Target: a TubC N-terminal docking domain-containing protein from Bacillaceae.

Target sequence: MICSILRQVEQYGSVLSKEGDRLKVENPGALPDLLKQQIRLHKPKLLEYFSLEEQARNSGWLVYPYGECFEKHVALYSYVFIFAEQNDTYTVWRGTWHDNSHPSKEKIIVEMVDLKTALQRAENYVKWFQK

Starting nanobody, numbered sequentially along the chain: QVQLQESGGGLVQAGGSLRLSCAASGRTSRIYYYGWFRQAPGKEREFVATIFRFSGFTYYTDSVKGRFTISRDNAKNTVYLQMNSLKPDDTAVYYCAAFSRRTTDPSDADEVDYWGQGTQVTVSS

Backbone model:
């Protein structure tokens, strides 16, 4: 839902963002009424998403378009990812690559959790991994 | 539903270069790897190169290392294969491939979820 809404907004040449505790839509006349209704319906989740996205960026995460992936480089050959799933859940995954190829090691840290939990679990894992 | 469309194939002299493109459309948010495979006449389809869509980690079959470069432009949903120092043995139909699982062997053709139609590359001596 979150990724889909953000992608659709961009497809119509608009921008959705957070301003305080409100959603801001640039050029709202460009959006179909159905998309505007989806934004209003999911306002609390969208506000939470933007707050968590900002926290992630401030903590050194690279955030991919539409929130589909959050990435952190944690060691010479290791990255931690937070992947968006279909149902507004996220999976935290660590990949380790030698020889610039497929993951030579991987670990699923947590699956199918909300973004707040995913970020907490990812940050806890990074702390442990880098100690 | 993901659709893959290759372009850039053709006839080239040995030692020459070609750049293949593959435009992906549909539900591309679920793609974790893109790849290129090739099939020469009378041979089985073989792995050439893969790229992880996010970090951009790449893997190549030995016979193309140093000559071919796979790359992607996530904003355009496009993957490329830059082929340099082409040899007659590189003559084949080249297929774009996409994988929708992050825990897979992207060099295994049996794990490919989506195939392109293919583009012919012919390298003359």
């Amino acid at each position: 839902m979150i990724c889909s809404i953000l992608r659709q907004v961009e497809q119509y040449g608009s921008v959705l963002s957070k301003e305080g505790d409100r959603l801001k839509v640039e050029n709202p006349g460009a959006l179909p009424d159905l998309l505007k209704q989806q934004i209003r319906l999911h306002k609390p989740k969208l506000l939470e998403y933007f707050s968590l996205e900002e926290q992630a960026r401030n903590s050194g995460w690279l955030v991919y378009p539409y929130g589909e992936c959050f990435e952190k480089h944690v060691a010479l050959y290791s990255y931690v990812f937070i992947f968006a799933e279909q149902n507004d859940t996220y999976t935290v995954w660590r990949g380790t690559w030698h020889d610039n190829s497929h993951p030579s090691k991987e670990k699923i840290i947590v699956e199918m959790v909300d973004l707040k939990t995913a970020l907490q679990r990812a940050e806890n894992y990074v702390k442990w991994f880098q100690k | 539903q993901v659709q893959l469309q290759e372009s850039g194939g053709g006839l080239v002299q040995a030692g020459g270069s070609l750049r293949l493109s593959c435009a992906a459309s549909g539900r591309t948010s679920r793609i974790y790897y893109y790849g290129w495979f090739r099939q020469a006449p009378g041979k089985e389809r073989e792995f050439v190169a893969t790229i992880f869509r996010f970090s951009g980690f790449t893997y190549y079959t030995d016979s193309v290392k140093g000559r071919f470069t796979i790359s992607r432009d996530n904003a355009k949903n496009t993957v490329y294969l830059q082929m340099n120092s082409l040899k007659p043995d590189d003559t084949a139909v080249y297929y774009c491939a996409a994988f929708s699982r992050r825990t897979t062997d992207p060099s295994d053709a049996d794990e490919v979820d989506y195939w392109g139609q293919g583009t012919q590359v012919t390298v003359s001596s």

All structures and binding outcomes here come from prediction, and none has been measured.

## Variant 1: Y33W, F54D, T58Y, S107Y

Predicted affinity for this variant falls far below that of the starting design, which remains the template. In the template, binder F54 in CDR2 lies against target Y64, E68, C69 and F83, with a backbone hydrogen bond to Y64. Binder Y33 (CDR1) and S107 (CDR3) only graze the target, and T58 (CDR2) makes no lasting contact.

The variant cannot be placed reliably on the target. Trading an aromatic ring for a negative charge beside target E68 is a plausible cause, though it is not tested alone.

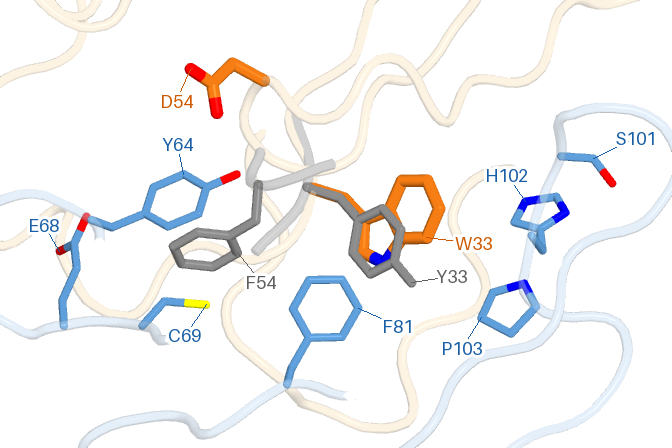
F54D and Y33W laid onto the template's pose near target Y64, E68, C69 and P103, with old side chains gray, new ones orange and target residues blue. Each close-up shows one of several predicted models, with close polar atoms joined by dashes; some don't hold up in repeat predictions, and the text doesn't count them.

## Variant 2: R53K, F54W, S55V, F57L

Note on these CDR2 replacements: together they weaken predicted affinity, so the template is unchanged. Binder R53 normally forms a salt bridge with target E68, binder F57 rests on target W97, and binder S55 brushes target Y64, E71 and F81.

No dependable binding mode emerges. Lysine keeps the charge with less reach, tryptophan and valine add bulk, and leucine gives up a ring. Any of these could disturb the loop's fit.

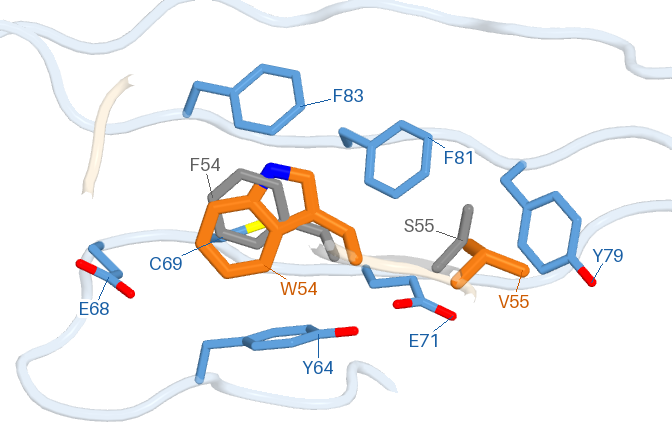
F54W and S55V with target Y64, E68, C69, E71, Y79, F81 and F83.

## Variant 3: Y32F, F57Y

This pair, compared with the template, is predicted to reduce affinity sharply and is dropped. Binder Y32 in CDR1, which leans on target F83, loses its hydroxyl, while binder F57, on target W97, gains one. Both rings survive, yet the binder's placement becomes uncertain, and the old contacts do not explain why.

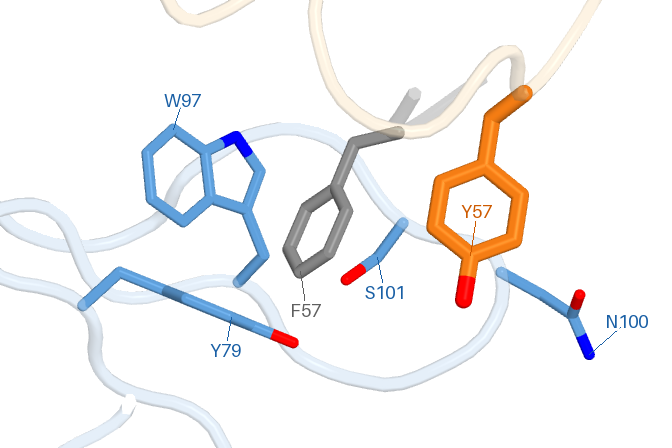
F57Y with target Y79, W97, N100 and S101.

## Variant 4: S55A

In the modelled complex, the S55A variant binds more favorably than the template and takes its place. The serine in CDR2 only skims target Y64, E71 and F81. Alanine sits against target Y79 and makes a backbone hydrogen bond to target E71. A small nonpolar side chain probably suits these aromatic surroundings better than a hydroxyl with no steady partner.

The gain comes despite losses nearby. Binder R30 leaves target Q86, and binder F54 gives up its hydrogen bond to target Y64 and its packing with E68.

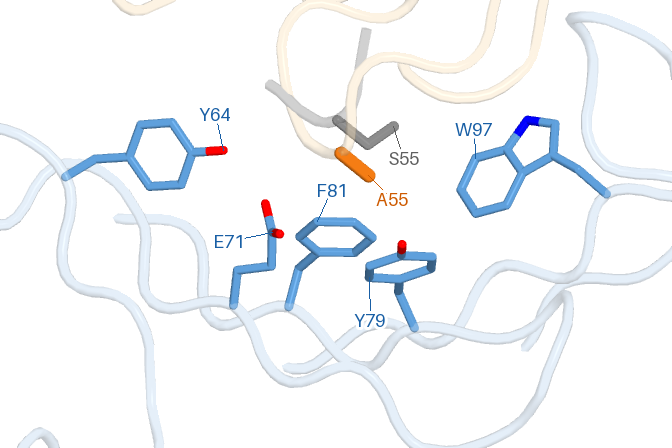
S55A with target Y64, E71, Y79, F81 and W97.

## Variant 5: Y33H, R102K

Predicted affinity for this variant drops steeply, and the S55A template stands. There, binder R102 in CDR3 lies along target F83 and W93 and forms a salt bridge with E85. Binder Y33 lightly touches target W97 and the S101 to P103 stretch.

The variant has no trustworthy pose. Lysine retains the charge but lacks the flat guanidinium group that suits aromatic faces, and histidine is smaller and more polar than tyrosine. Either could be responsible.

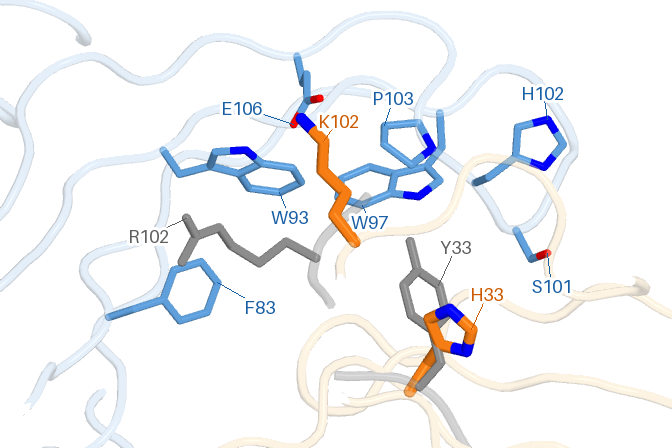
R102K and Y33H laid onto the template's pose near target F83, W93, W97 and H102.

## Variant 6: Y33W, R53K, A55G, R102P

Note on this set: it greatly weakens predicted affinity and is not kept. Proline cannot reproduce binder R102's salt bridge with target E85, and it constrains the CDR3 backbone. Glycine removes the methyl that meets target Y79, lysine alters the partner of target E68, and tryptophan enlarges a peripheral side chain. With the complex unresolved, the loss cannot be assigned to one replacement.

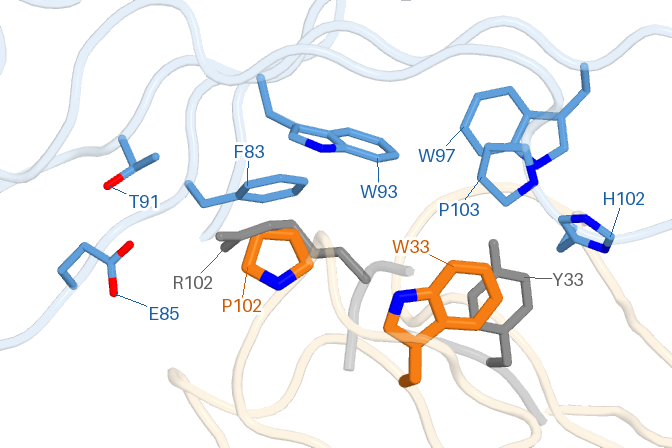
R102P and Y33W with target F83, E85, W93, W97 and H102.

## Variant 7: Y32F, A55G

These replacements, compared with the template, are predicted to reduce affinity severely, and neither is retained. Binder Y32 loses its hydroxyl beside target F83, and binder A55 loses its methyl beside target Y79. No clear pose results. Glycine may loosen CDR2 as well as remove packing, but Y32F also appears in variant 3, so both are suspects.

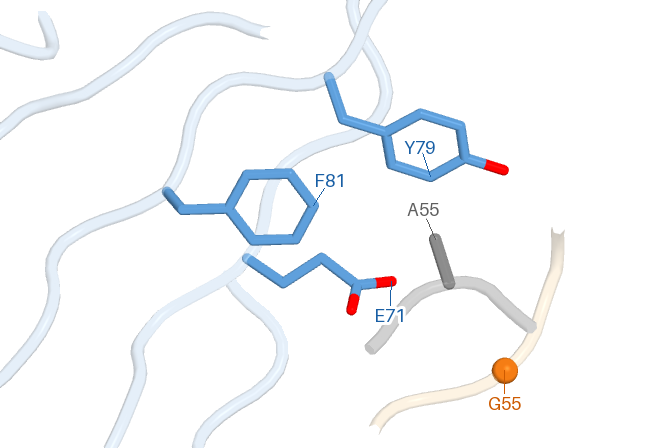
A55G laid onto the template's pose near target E71, Y79 and F81.

## Variant 8: Y32R, F54S

In the computed complex, this variant binds far less favorably than the template, which stays. Binder Y32 and F54 both contact target F83, and F54 also covers target Y64, C69 and F81. The variant finds no convincing position. A charged side chain and a small polar one are likely poor substitutes for rings on such a hydrophobic surface.

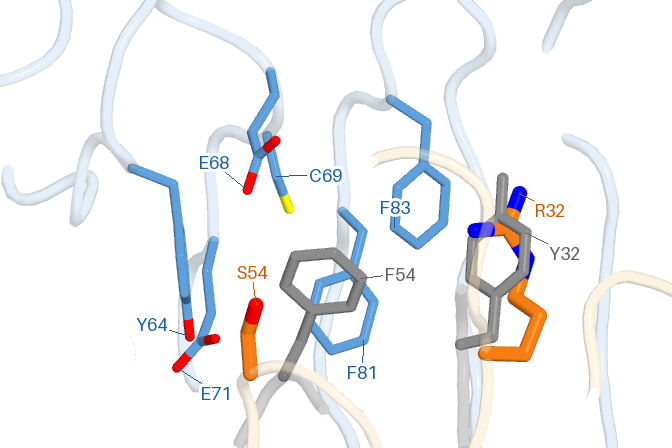
F54S and Y32R laid onto the template's pose near target Y64, C69, F81 and F83.

## Variant 9: R102S, T103A

Predicted affinity for this CDR3 variant goes up, making it the template, with S55A retained. Binder R102's contacts with target F83, W93 and E85 vanish, and the serine has no consistent partner. Binder T103's packing and hydrogen bond with target E106 give way to an alanine that just reaches target H102.

Elsewhere, binder Y33 settles against target S101 and H102, and binder F54 recovers its backbone hydrogen bond to target Y64. Binder A55 loses its bond to target E71, and binder Y59 leaves target S101. The smaller side chains may let the other loops seat better, but the contacts do not clearly account for the gain.

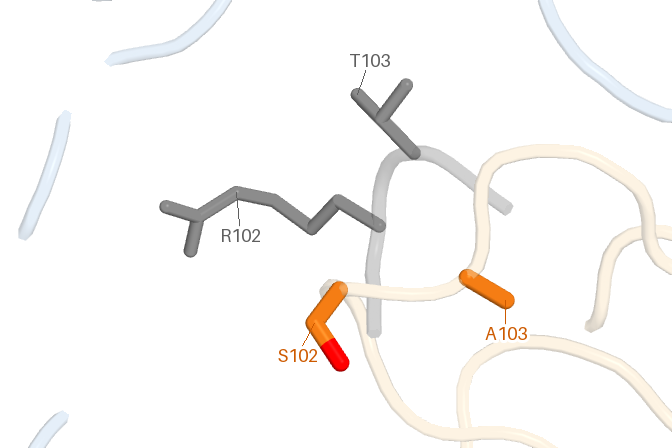
R102S and T103A, with the old binder laid onto the new pose and no target residue near enough to draw.

## Variant 10: F54Y

Note on F54Y: it weakens predicted affinity drastically, and the template keeps phenylalanine. Binder F54 nestles among target Y64, C69, F81 and F83, whereas the tyrosine variant cannot be positioned with confidence. The only difference is a hydroxyl, which suggests that the site lacks room or a partner for it. The losses in variants carrying aspartate, tryptophan or serine here also fit a preference for phenylalanine.

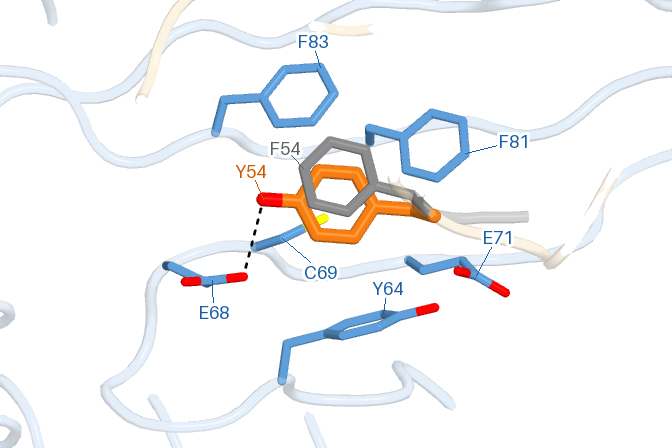
F54Y with target Y64, E68, C69, E71, F81 and F83.

## Variant 11: F57Y

F57Y alone, compared with the template, is predicted to reduce affinity by a wide margin, so the template holds. Binder F57 lies against target Y79 and W97, and adding the hydroxyl leaves no well-defined complex. Tyrosine seems poorly accommodated in this particular template, for reasons the contacts do not reveal.

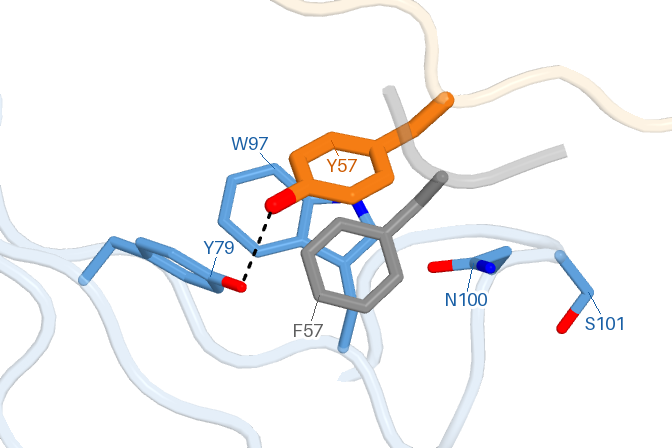
F57Y beside target Y79, W97, N100 and S101.

## Variant 12: P106Q

In the modelled complex, the P106Q variant binds much less favorably than the template and is set aside. Binder P106 in CDR3 presses against target H102, which glutamine hardly reaches. Binder Y33 also loses its packing with target S101 and H102. Proline probably supplies both a compact surface for the histidine ring and a rigid backbone that supports neighboring contacts.

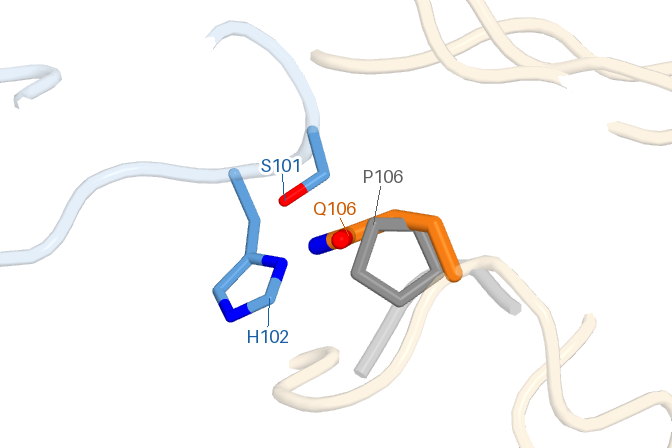
P106Q with target S101 and H102.

## Variant 13: A55F, F57Q, Y59T, R101S

Predicted affinity for this variant goes far down, leaving the template in place. Binder A55 and F57 share target Y79, with F57 also on target W97. Binder Y59 rests on target N100, and binder R101 in CDR3 forms a salt bridge with target E85.

The new arrangement is too uncertain to read. Crowding at position 55, the missing rings at 57 and 59, and the lost charge at 101 could each contribute.

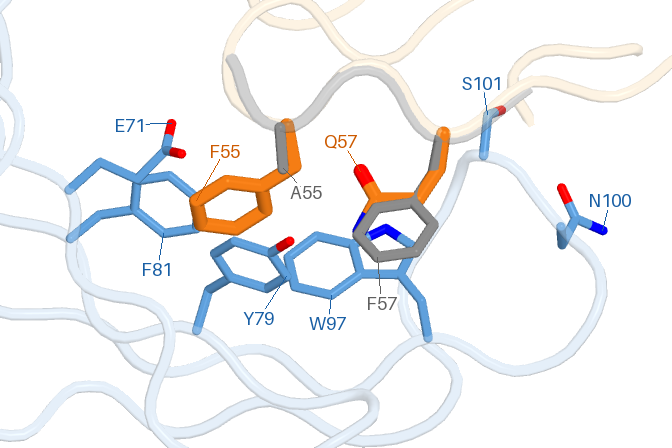
A55F and F57Q laid onto the template's pose near target E71, Y79, F81 and W97.

## Variant 14: F52Y, R53K, A55S, P106A

Note on this combination: it strongly weakens predicted affinity and is discarded. Binder F52 in CDR2 sits among target F81, W93 and W97, where tyrosine would add a polar group. A55S reverses an earlier gain, R53K changes the partner of target E68, and P106A removes the ring that meets target H102. No reliable pose is available, and the effects cannot be separated.

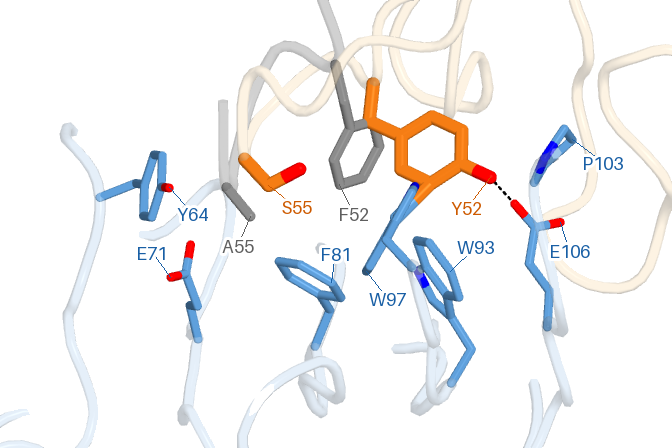
F52Y and A55S with target Y64, E71, F81, W93 and W97.

## Variant 15: F52Y

F52Y by itself, compared with the template, is predicted to reduce affinity heavily, so phenylalanine stays. Its packing with target F81, W93 and W97 gives way to an ill-defined complex. Burying a hydroxyl in this aromatic cluster is probably costly, and could be enough to explain variant 14.

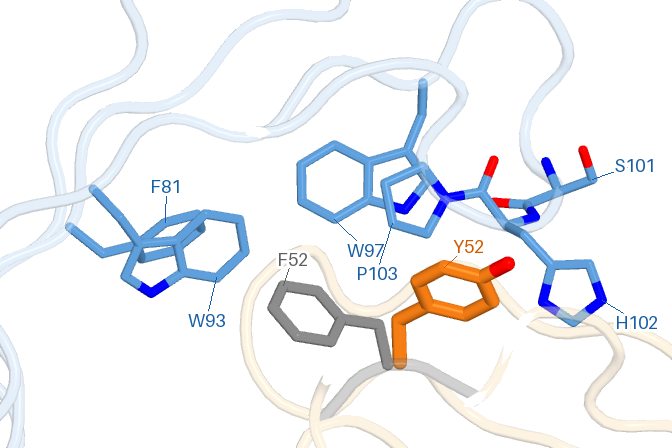
F52Y with target F81, W93, W97, S101, H102 and P103.

## Variant 16: F57Y, S102Y, A103S, T104V

In the computed complex, this variant binds more favorably than the template, and all its replacements are kept. Binder Y57 retains target W97, no longer packs with Y79, and hydrogen-bonds to the backbone of target N100. Binder Y102 covers target F83 and W93, which the serine did not engage. Binder S103 restores a hydrogen bond to target E106, while binder V104, like the threonine before it, stays peripheral near target H102.

Binder A55 gains backbone hydrogen bonds to target Y64 and E71 and packing with F81. Binder Y33 loses its packing with target S101 and H102, and binder F54 its bond to target Y64.

Since F57Y alone is strongly unfavorable in variant 11, the CDR3 replacements apparently either offset its cost or shift the binder so that the hydroxyl finds a partner. None can be credited individually.

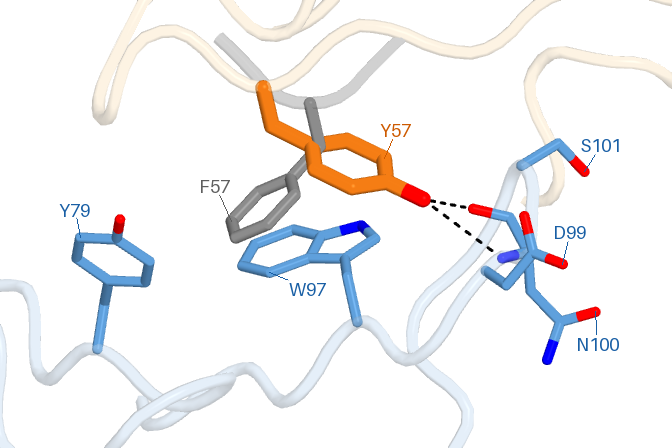
F57Y with target Y79, W97, D99, N100 and S101.

## Final design

Variant 16 is the best overall, carrying S55A, F57Y, R102Y, T103S and T104V relative to the start. It is predicted to bind far better than the starting nanobody, with moderate confidence in the modelled interface.

Final sequence: QVQLQESGGGLVQAGGSLRLSCAASGRTSRIYYYGWFRQAPGKEREFVATIFRFAGYTYYTDSVKGRFTISRDNAKNTVYLQMNSLKPDDTAVYYCAAFSRYSVDPSDADEVDYWGQGTQVTVSS

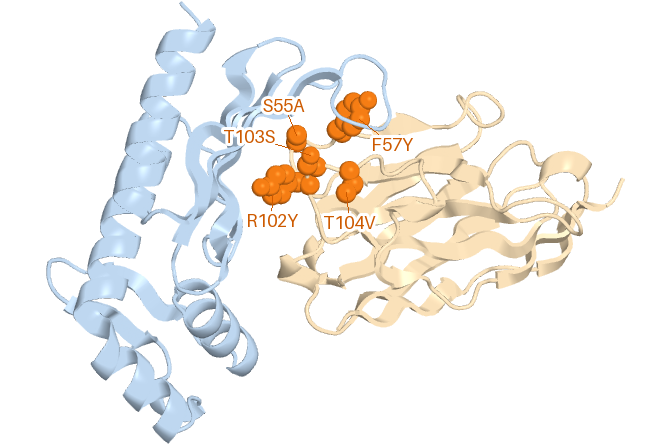
The whole final complex, with the target pale blue, the binder pale orange and side chains that differ from the start as orange spheres.

## What this target wants

The predictions favor a binder that covers the target's aromatic surface of Y64, Y79, F81, F83, W93 and W97. CDR2 does much of this, with phenylalanine at 52 and 54, a small alanine at 55 and an aromatic ring at 57. Binder Y32 on target F83 and binder R53 paired with target E68 persist in every improved design, though neither is tested alone.

In CDR3, the predictions favor proline at 106 against target H102. Binder positions 102 and 103 are more adaptable, and the salt bridge from 102 is dispensable. The best combination puts tyrosine at 102 over target F83 and W93, and serine at 103 toward target E106.

The predictions argue against adding hydroxyls at binder positions 52 and 54, returning to serine at 55, or placing glutamine at 106. Glycine or bulky residues at 55 also look risky, on evidence from combined replacements only. Tyrosine at 57 is favored only alongside the reworked CDR3, and without that, phenylalanine is the safer choice.